Researcher: A phenylalanine on one of the target's strands offers the binder both its backbone and its ring. The target is a cytosolic protein from Bacilli, possibly just one domain, and the binder is a nanobody.

The target sequence is: MKGGGHGQSNIDFLKENGFEVNIEKTYPNGVRTGNVPHHKTPSKRTGTGQSWLPENWTSKDIETAGQQIASQPNFASAKNGEVIFGDYNGVRVGVIKTDGKIGTIFPDGTKQP

The starting nanobody is: ELQLVESGGGLVQAGGSLTVSCAASGRISSISYMGWSRQAPGKERELVAGILSNGITKYADSVKGRFTISRDNAKNTLYLQMNSLKPEDTAMYYCAALKSSGVVRFSADGFDYWGQGTQVTVSG

Here is the predicted structure of the unmutated complex.
């Protein structure tokens, strides 16, 4: 998830590389949404186009969340490129299935408990 | 209820460019996935492009590199920038949305809400 991840390391990476990072909303569970005005991807430049998992989640927490969601029956039946949502430690998390396995792990930026 | 209204369609010459837009209104909370599909006469509806609330995008192979989907969450507007248009891109283009769900499928039937469509016609 280096550079393109959805955890605190992505925010740290962006700031280290001179990017402005705007946090527009923090859900009670710590999920954050916001934007990166100079991001190469237009959809992430304004509003709540980007989301991040809680700051205190480690890389291991993120990996474990992905594994728990990937254990759901609907992950096994999903096609590559499809997204499976589930809940881990009070956070609504999405996993993109990529090449038959866990790809991107990210929070639902529009719905949290 | 959630309403989707497309605009920006029209006639364009092959090789040209066009942007179609989709305005979302009504019950717009919890829209986790939006996209564009298209349907040409005599063909099945196909997914053109999709975008998640976190900015991750997916494109049909036939439009990859030529089309760009984007979402302005502040304006609740979805865009499709279409470049290097070809006659085979001629179709009715439908804006679509999926409210929070257990699964997002990147297919034409992966949405719950649809606009009325906007016609794009590419002349050779």
């Amino acid at each position: 998830m280096k550079g393109g991840g959805h955890g605190q390391s992505n925010i740290d990476f962006l700031k280290e590389n001179g990017f402005e990072v705007n946090i527009e909303k923090t859900y009670p569970n710590g999920v954050r949404t916001g934007n990166v005005p100079h991001h190469k991807t237009p959809s992430k430049r304004t509003g709540t186009g980007q989301s991040w998992l809680p700051e205190n989640w480690t890389s291991k927490d993120i990996e474990t969340a992905g594994q728990q969601i990937a254990s759901q029956p609907n992950f096994a039946s999903a096609k590559n490129g499809e997204v499976i949502f589930g809940d881990y430690n009070g956070v609504r998390v999405g996993v993109i299935k990529t090449d038959g396995k866990i790809g991107t792990i990210f929070p639902d930026g529009t719905k949290q408990p | 209820e959630l309403q989707l209204v497309e605009s920006g369609g029209g006639l364009v010459q092959a090789g040209g460019s066009l942007t179609v837009s989709c305005a979302a209104s009504g019950r717009i909370s919890s829209i986790s996935y939006m996209g564009w599909s298209r349907q040409a006469p005599g063909k099945e509806r196909e997914l053109v492009a999709g975008i998640l609330s976190n900015g991750i995008t997916k494109y049909a192979d036939s439009v990859k590199g030529r089309f760009t989907i984007s979402r302005d969450n502040a304006k609740n507007t979805l865009y499709l920038q279409m470049n290097s248009l070809k006659p085979e891109d001629t179709a009715m283009y439908y804006c679509a949305a999926l409210k929070s769900s257990g699964v997002v499928r990147f297919s034409a039937d992966g949405f719950d809400y649809w606009g009325q469509g906007t016609q794009v016609t590419v002349s050779g």

Modeller: That phenylalanine is F85, numbering each chain sequentially rather than by an antibody scheme. All structures and binding changes here are computed, not measured. Each variant is compared with the parent, the best design so far.

Researcher: In the binder's CDR3, V104 pairs backbones with target V83 and rests against V83 and F85. What does V104F do?

Modeller: Predicted affinity falls. The variant has no reliable pose, so it is only an inference that the ring crowds the paired backbones.

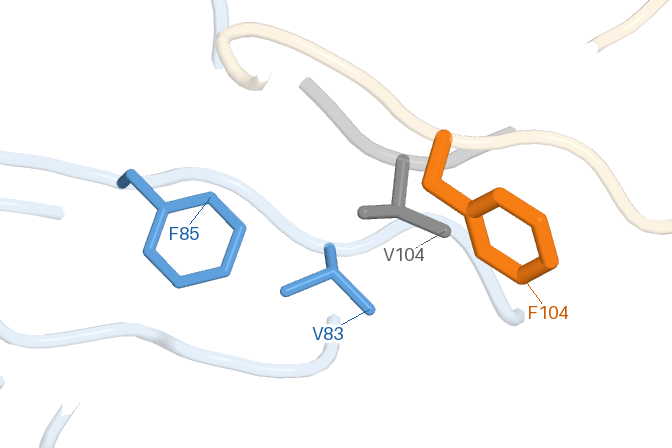
V104F beside target V83 and F85, with the old side chain gray, the new one orange and target residues blue. Throughout, dashed lines are the polar contacts of just the one model drawn; a bond that most other predictions lack is treated as absent in the text.

Researcher: N54, in CDR2, hydrogen-bonds to target H6 and touches both H6 and target F106. What about N54W?

Modeller: It is a predicted loss, and the binder's placement becomes uncertain. Tryptophan may be too large for this space.

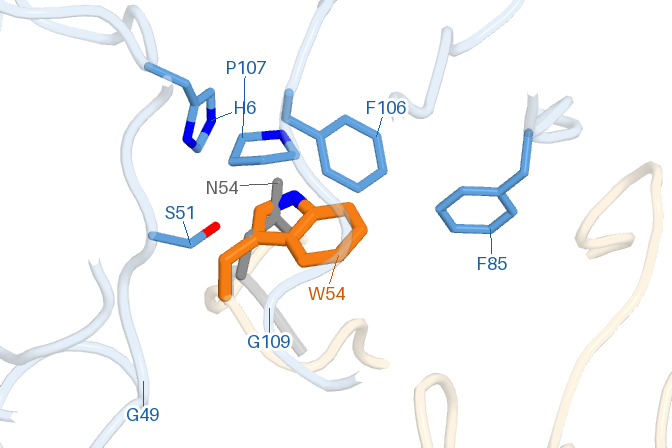
N54W overlaid on the parent's pose, near target H6, F85 and F106.

Researcher: S32, in CDR1, only grazes target D108 and T110. How does S32I fare?

Modeller: It is predicted to be advantageous and is carried forward. I32 reaches target F85, plausibly giving the ring a nonpolar partner. Binder S100 also gains a hydrogen bond to target D108, while binder V104 and F106 lose their packing against target F85 and V83, respectively.

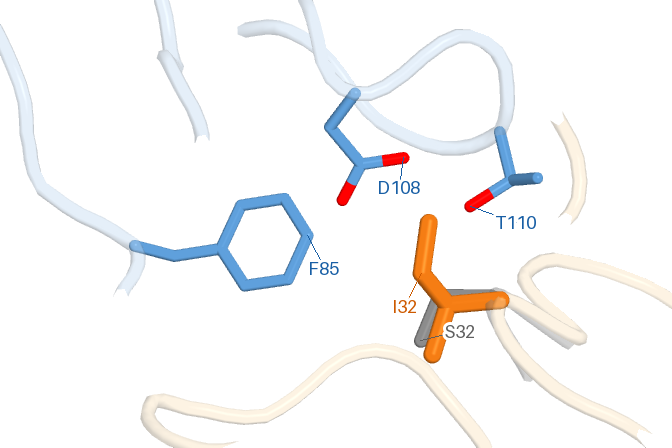
S32I with target F85, D108 and T110.

Researcher: The binder's own F106, in CDR3, lies against target G81. What happens with F106Y?

Modeller: Predicted affinity falls sharply, and no dependable pose emerges. Tyrosine adds only a hydroxyl, which suggests little tolerance for extra length or polarity.

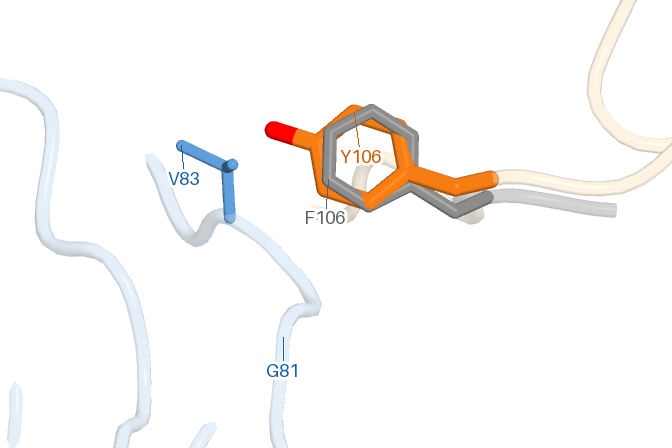
Binder F106Y with target G81 and V83.

Researcher: S53, in CDR2, brushes target T48, G49 and T110, while R105, in CDR3, forms a salt bridge with target E82. What about S53L and R105Y together?

Modeller: The pair is predicted to be very damaging, and its contacts are uncertain. Tyrosine cannot keep the salt bridge and leucine may crowd its neighbours, but neither can be blamed alone.

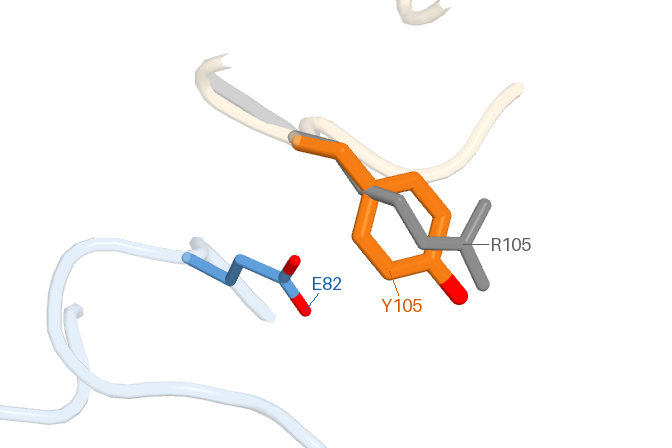
R105Y overlaid on the parent's pose, beside target E82.

Researcher: And L52D, where the CDR2 leucine leans on target V83?

Modeller: That brings a large predicted loss, with no trustworthy pose. Putting a carboxylate against valine probably costs it its surrounding water without supplying a polar partner.

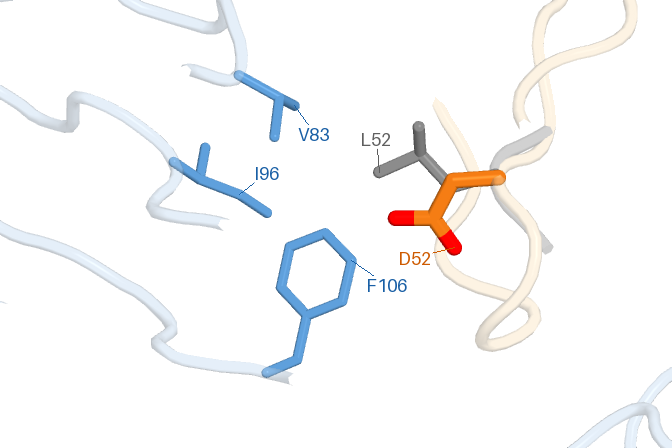
L52D overlaid on the parent's pose, near target V83, I96 and F106.

Researcher: I56, also in CDR2, sits against target I96 and T104. Does I56L make a difference?

Modeller: It is predicted to be tolerated, with about the same affinity, so the parent stays. Leucine only skims I96, suggesting that close packing here contributes little.

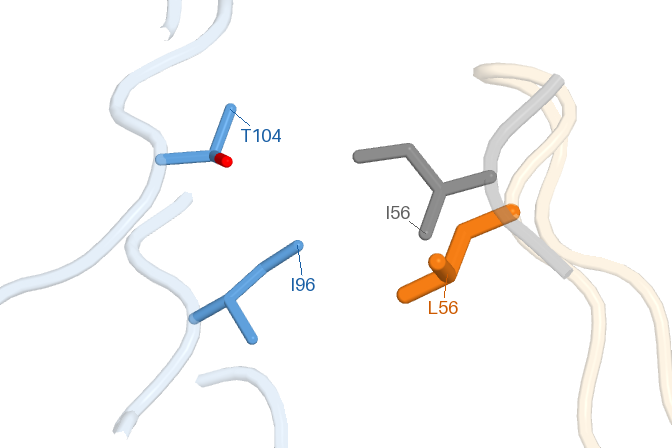
I56L with target I96 and T104.

Researcher: Back at binder S53, with its light touch on target T48, G49 and T110, what does S53M do alone?

Modeller: Predicted affinity falls, although methionine makes fuller contact with T110. The contacts don't explain the loss.

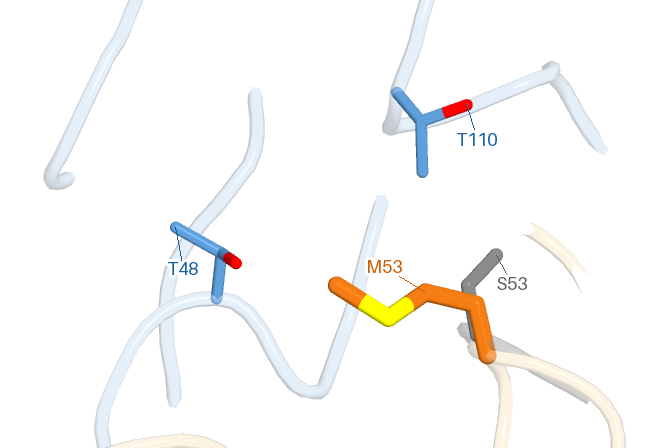
S53M with target T48 and T110.

Researcher: In this parent, binder N54 rests against target F106. How about N54L?

Modeller: It is predicted to be strongly damaging, and the binder cannot be placed reliably. Together with the tryptophan result, this suggests the position suits a compact polar side chain, despite its aromatic neighbour.

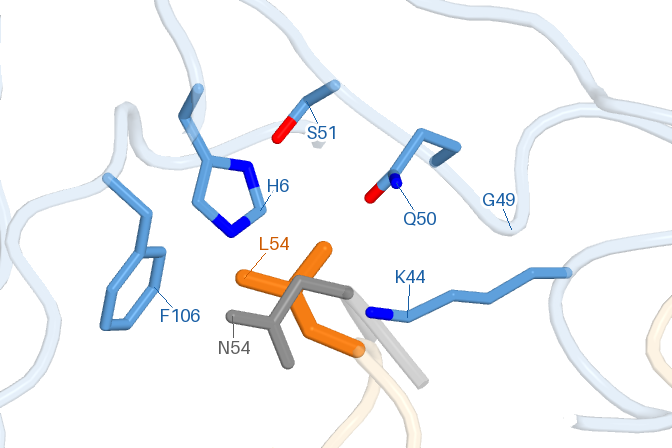
N54L among target H6, G49, S51 and F106.

Researcher: S30, in CDR1, hydrogen-bonds to the backbone of target T110, and G102, in CDR3, pairs backbones with target F85. What comes of S30Q with G102D?

Modeller: Predicted affinity rises, and both changes join the parent. Q30 trades its hydrogen bond for packing against target T110 and K111. D102 keeps the backbone pairing and adds a salt bridge to target R92, while binder F106 loses contact with target G81. The charge pair is a plausible contributor, but the effects of the two changes are not separated.

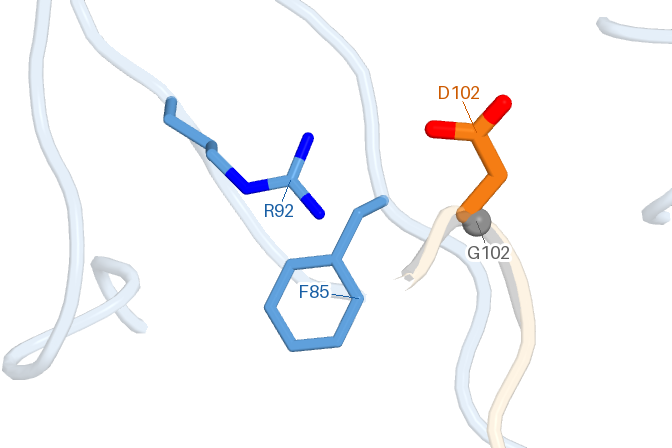
G102D with target F85 and R92.

Researcher: G55, in CDR2, now makes only glancing contact with target T41, S43 and K44. What about G55A?

Modeller: This is a predicted gain, and it becomes the parent. Alanine settles against the helical S43 and K44, and the backbone of binder framework residue R71 gains a hydrogen bond to S43. The methyl probably fills a small gap and may steady the loop.

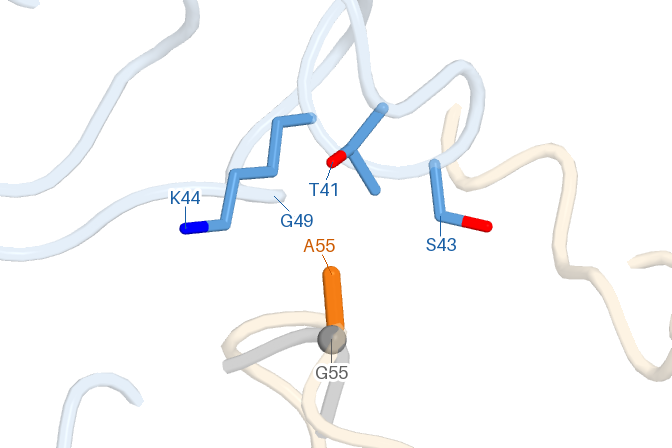
G55A with target T41, S43, K44 and G49.

Researcher: Binder F106 touches target G81 again in this parent. How does F106H compare?

Modeller: A large predicted loss follows, with the pose unresolved. Histidine is smaller than phenylalanine and tyrosine larger, but both are more polar, so the site seems to prefer a nonpolar ring.

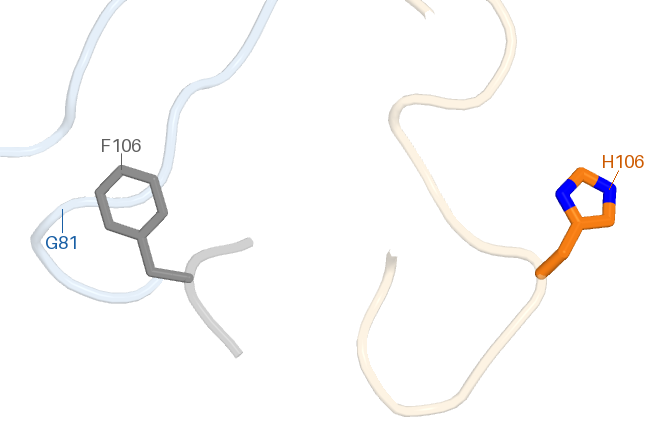
Binder F106H overlaid on the parent's pose, beside target G81.

Researcher: I56E puts a charge where the binder's isoleucine meets target I96 and T104. What is the result?

Modeller: Predicted affinity is essentially unchanged, and the parent keeps isoleucine. Glutamate still contacts I96, as binder L52 now does, and binder N73 gains a backbone hydrogen bond to target T46 and contact with target G47. These may compensate, or the position may simply be permissive, as leucine suggests.

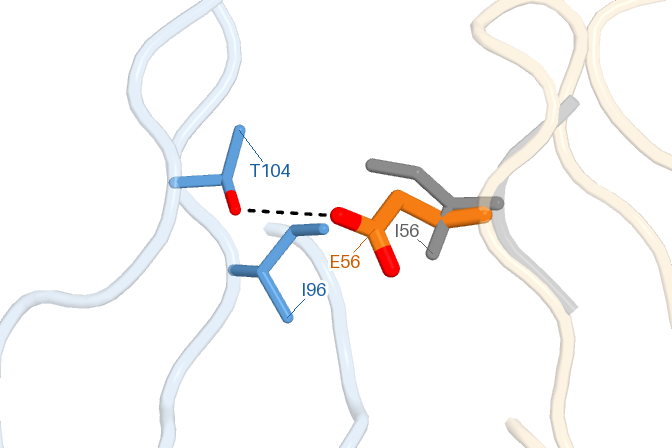
I56E with target I96 and T104.

Researcher: S100, in CDR3, hydrogen-bonds to target D108 and lies against target K111. What does S100F do?

Modeller: Predicted affinity falls steeply. The ring hardly reaches K111, and binder Q30 loses its packing there too. Removing the hydroxyl that bonds to D108 is a likely cause, perhaps along with the added bulk.

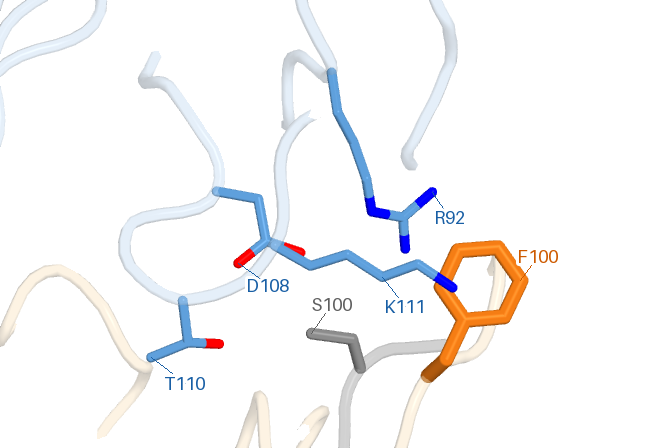
S100F with target R92, D108, T110 and K111.

Researcher: Its neighbour S101 hydrogen-bonds through its backbone to target R92. And S101F?

Modeller: That is predicted to be very damaging. The backbone bond survives, so the contacts leave the loss unexplained.

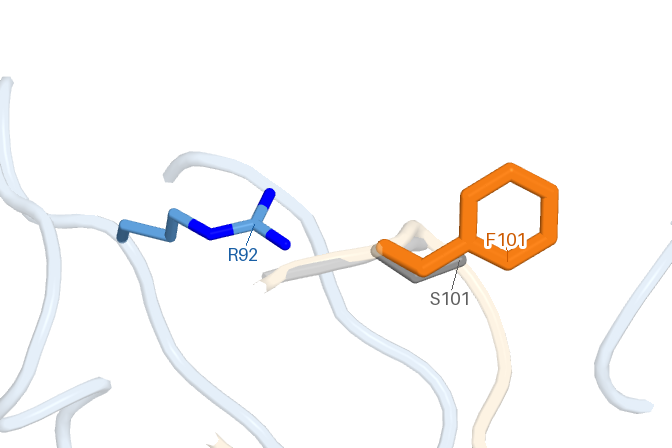
S101F with target R92.

Researcher: What if S100Y and S101Q together replace those serines facing target D108, K111 and R92?

Modeller: The predicted loss is large, and no pose is convincing. That fits the idea that binder position 100 has little room for a ring, though either change could be responsible.

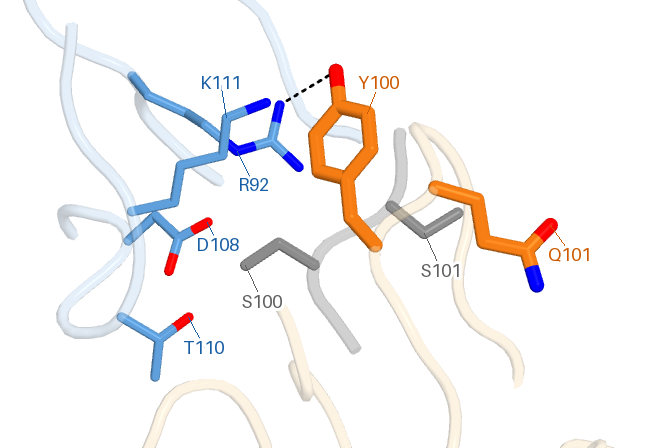
S100Y and S101Q with target R92, D108, T110 and K111.

Researcher: Binder R105 now rests against target E82 without a salt bridge. What about R105N?

Modeller: Predicted affinity falls a long way. Asparagine still touches E82, but binder L52 loses contact with target V83, and binder A55 and R71 lose theirs with target S43. Arginine's length or charge may help keep the whole binder seated.

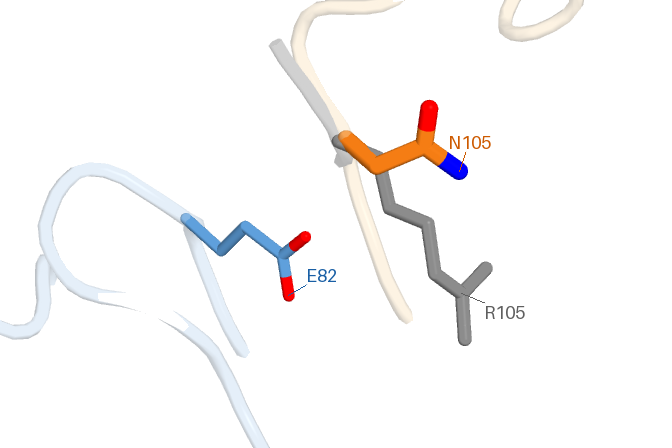
R105N with target E82.

Researcher: Which design comes out best overall?

Modeller: The one carrying S30Q, S32I, G55A and G102D, a large predicted gain over the start, with a confidently modelled interface.

Its sequence is: ELQLVESGGGLVQAGGSLTVSCAASGRISQIIYMGWSRQAPGKERELVAGILSNAITKYADSVKGRFTISRDNAKNTLYLQMNSLKPEDTAMYYCAALKSSDVVRFSADGFDYWGQGTQVTVSG

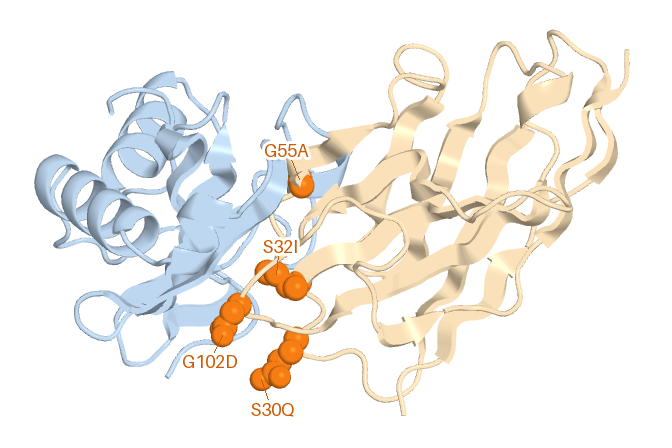
The final complex, with the target pale blue, the binder pale orange and side chains that differ from the start as orange spheres.

Researcher: So what does this target want from a binder?

Modeller: The predictions favor a CDR3 running along the target's strand, with binder positions 102 and 104 pairing backbones with target F85 and V83. In that loop they favor serine at 100 for target D108, serine at 101, compact valine at 104, arginine at 105 beside target E82, and phenylalanine at 106 against target G81. Aspartate at 102, facing target R92, and glutamine at 30 are supported only as a pair.

Elsewhere on the binder, they favor nonpolar side chains at 32 and 52, covering target F85 and V83, alanine at 55 against the target's helix, and small polar residues at 53 and 54. Position 56 accepts leucine or glutamate. They argue against bulky replacements at 53, 54, 100, 101 and 104, a negative charge at 52, a short neutral residue at 105 and a more polar ring at 106.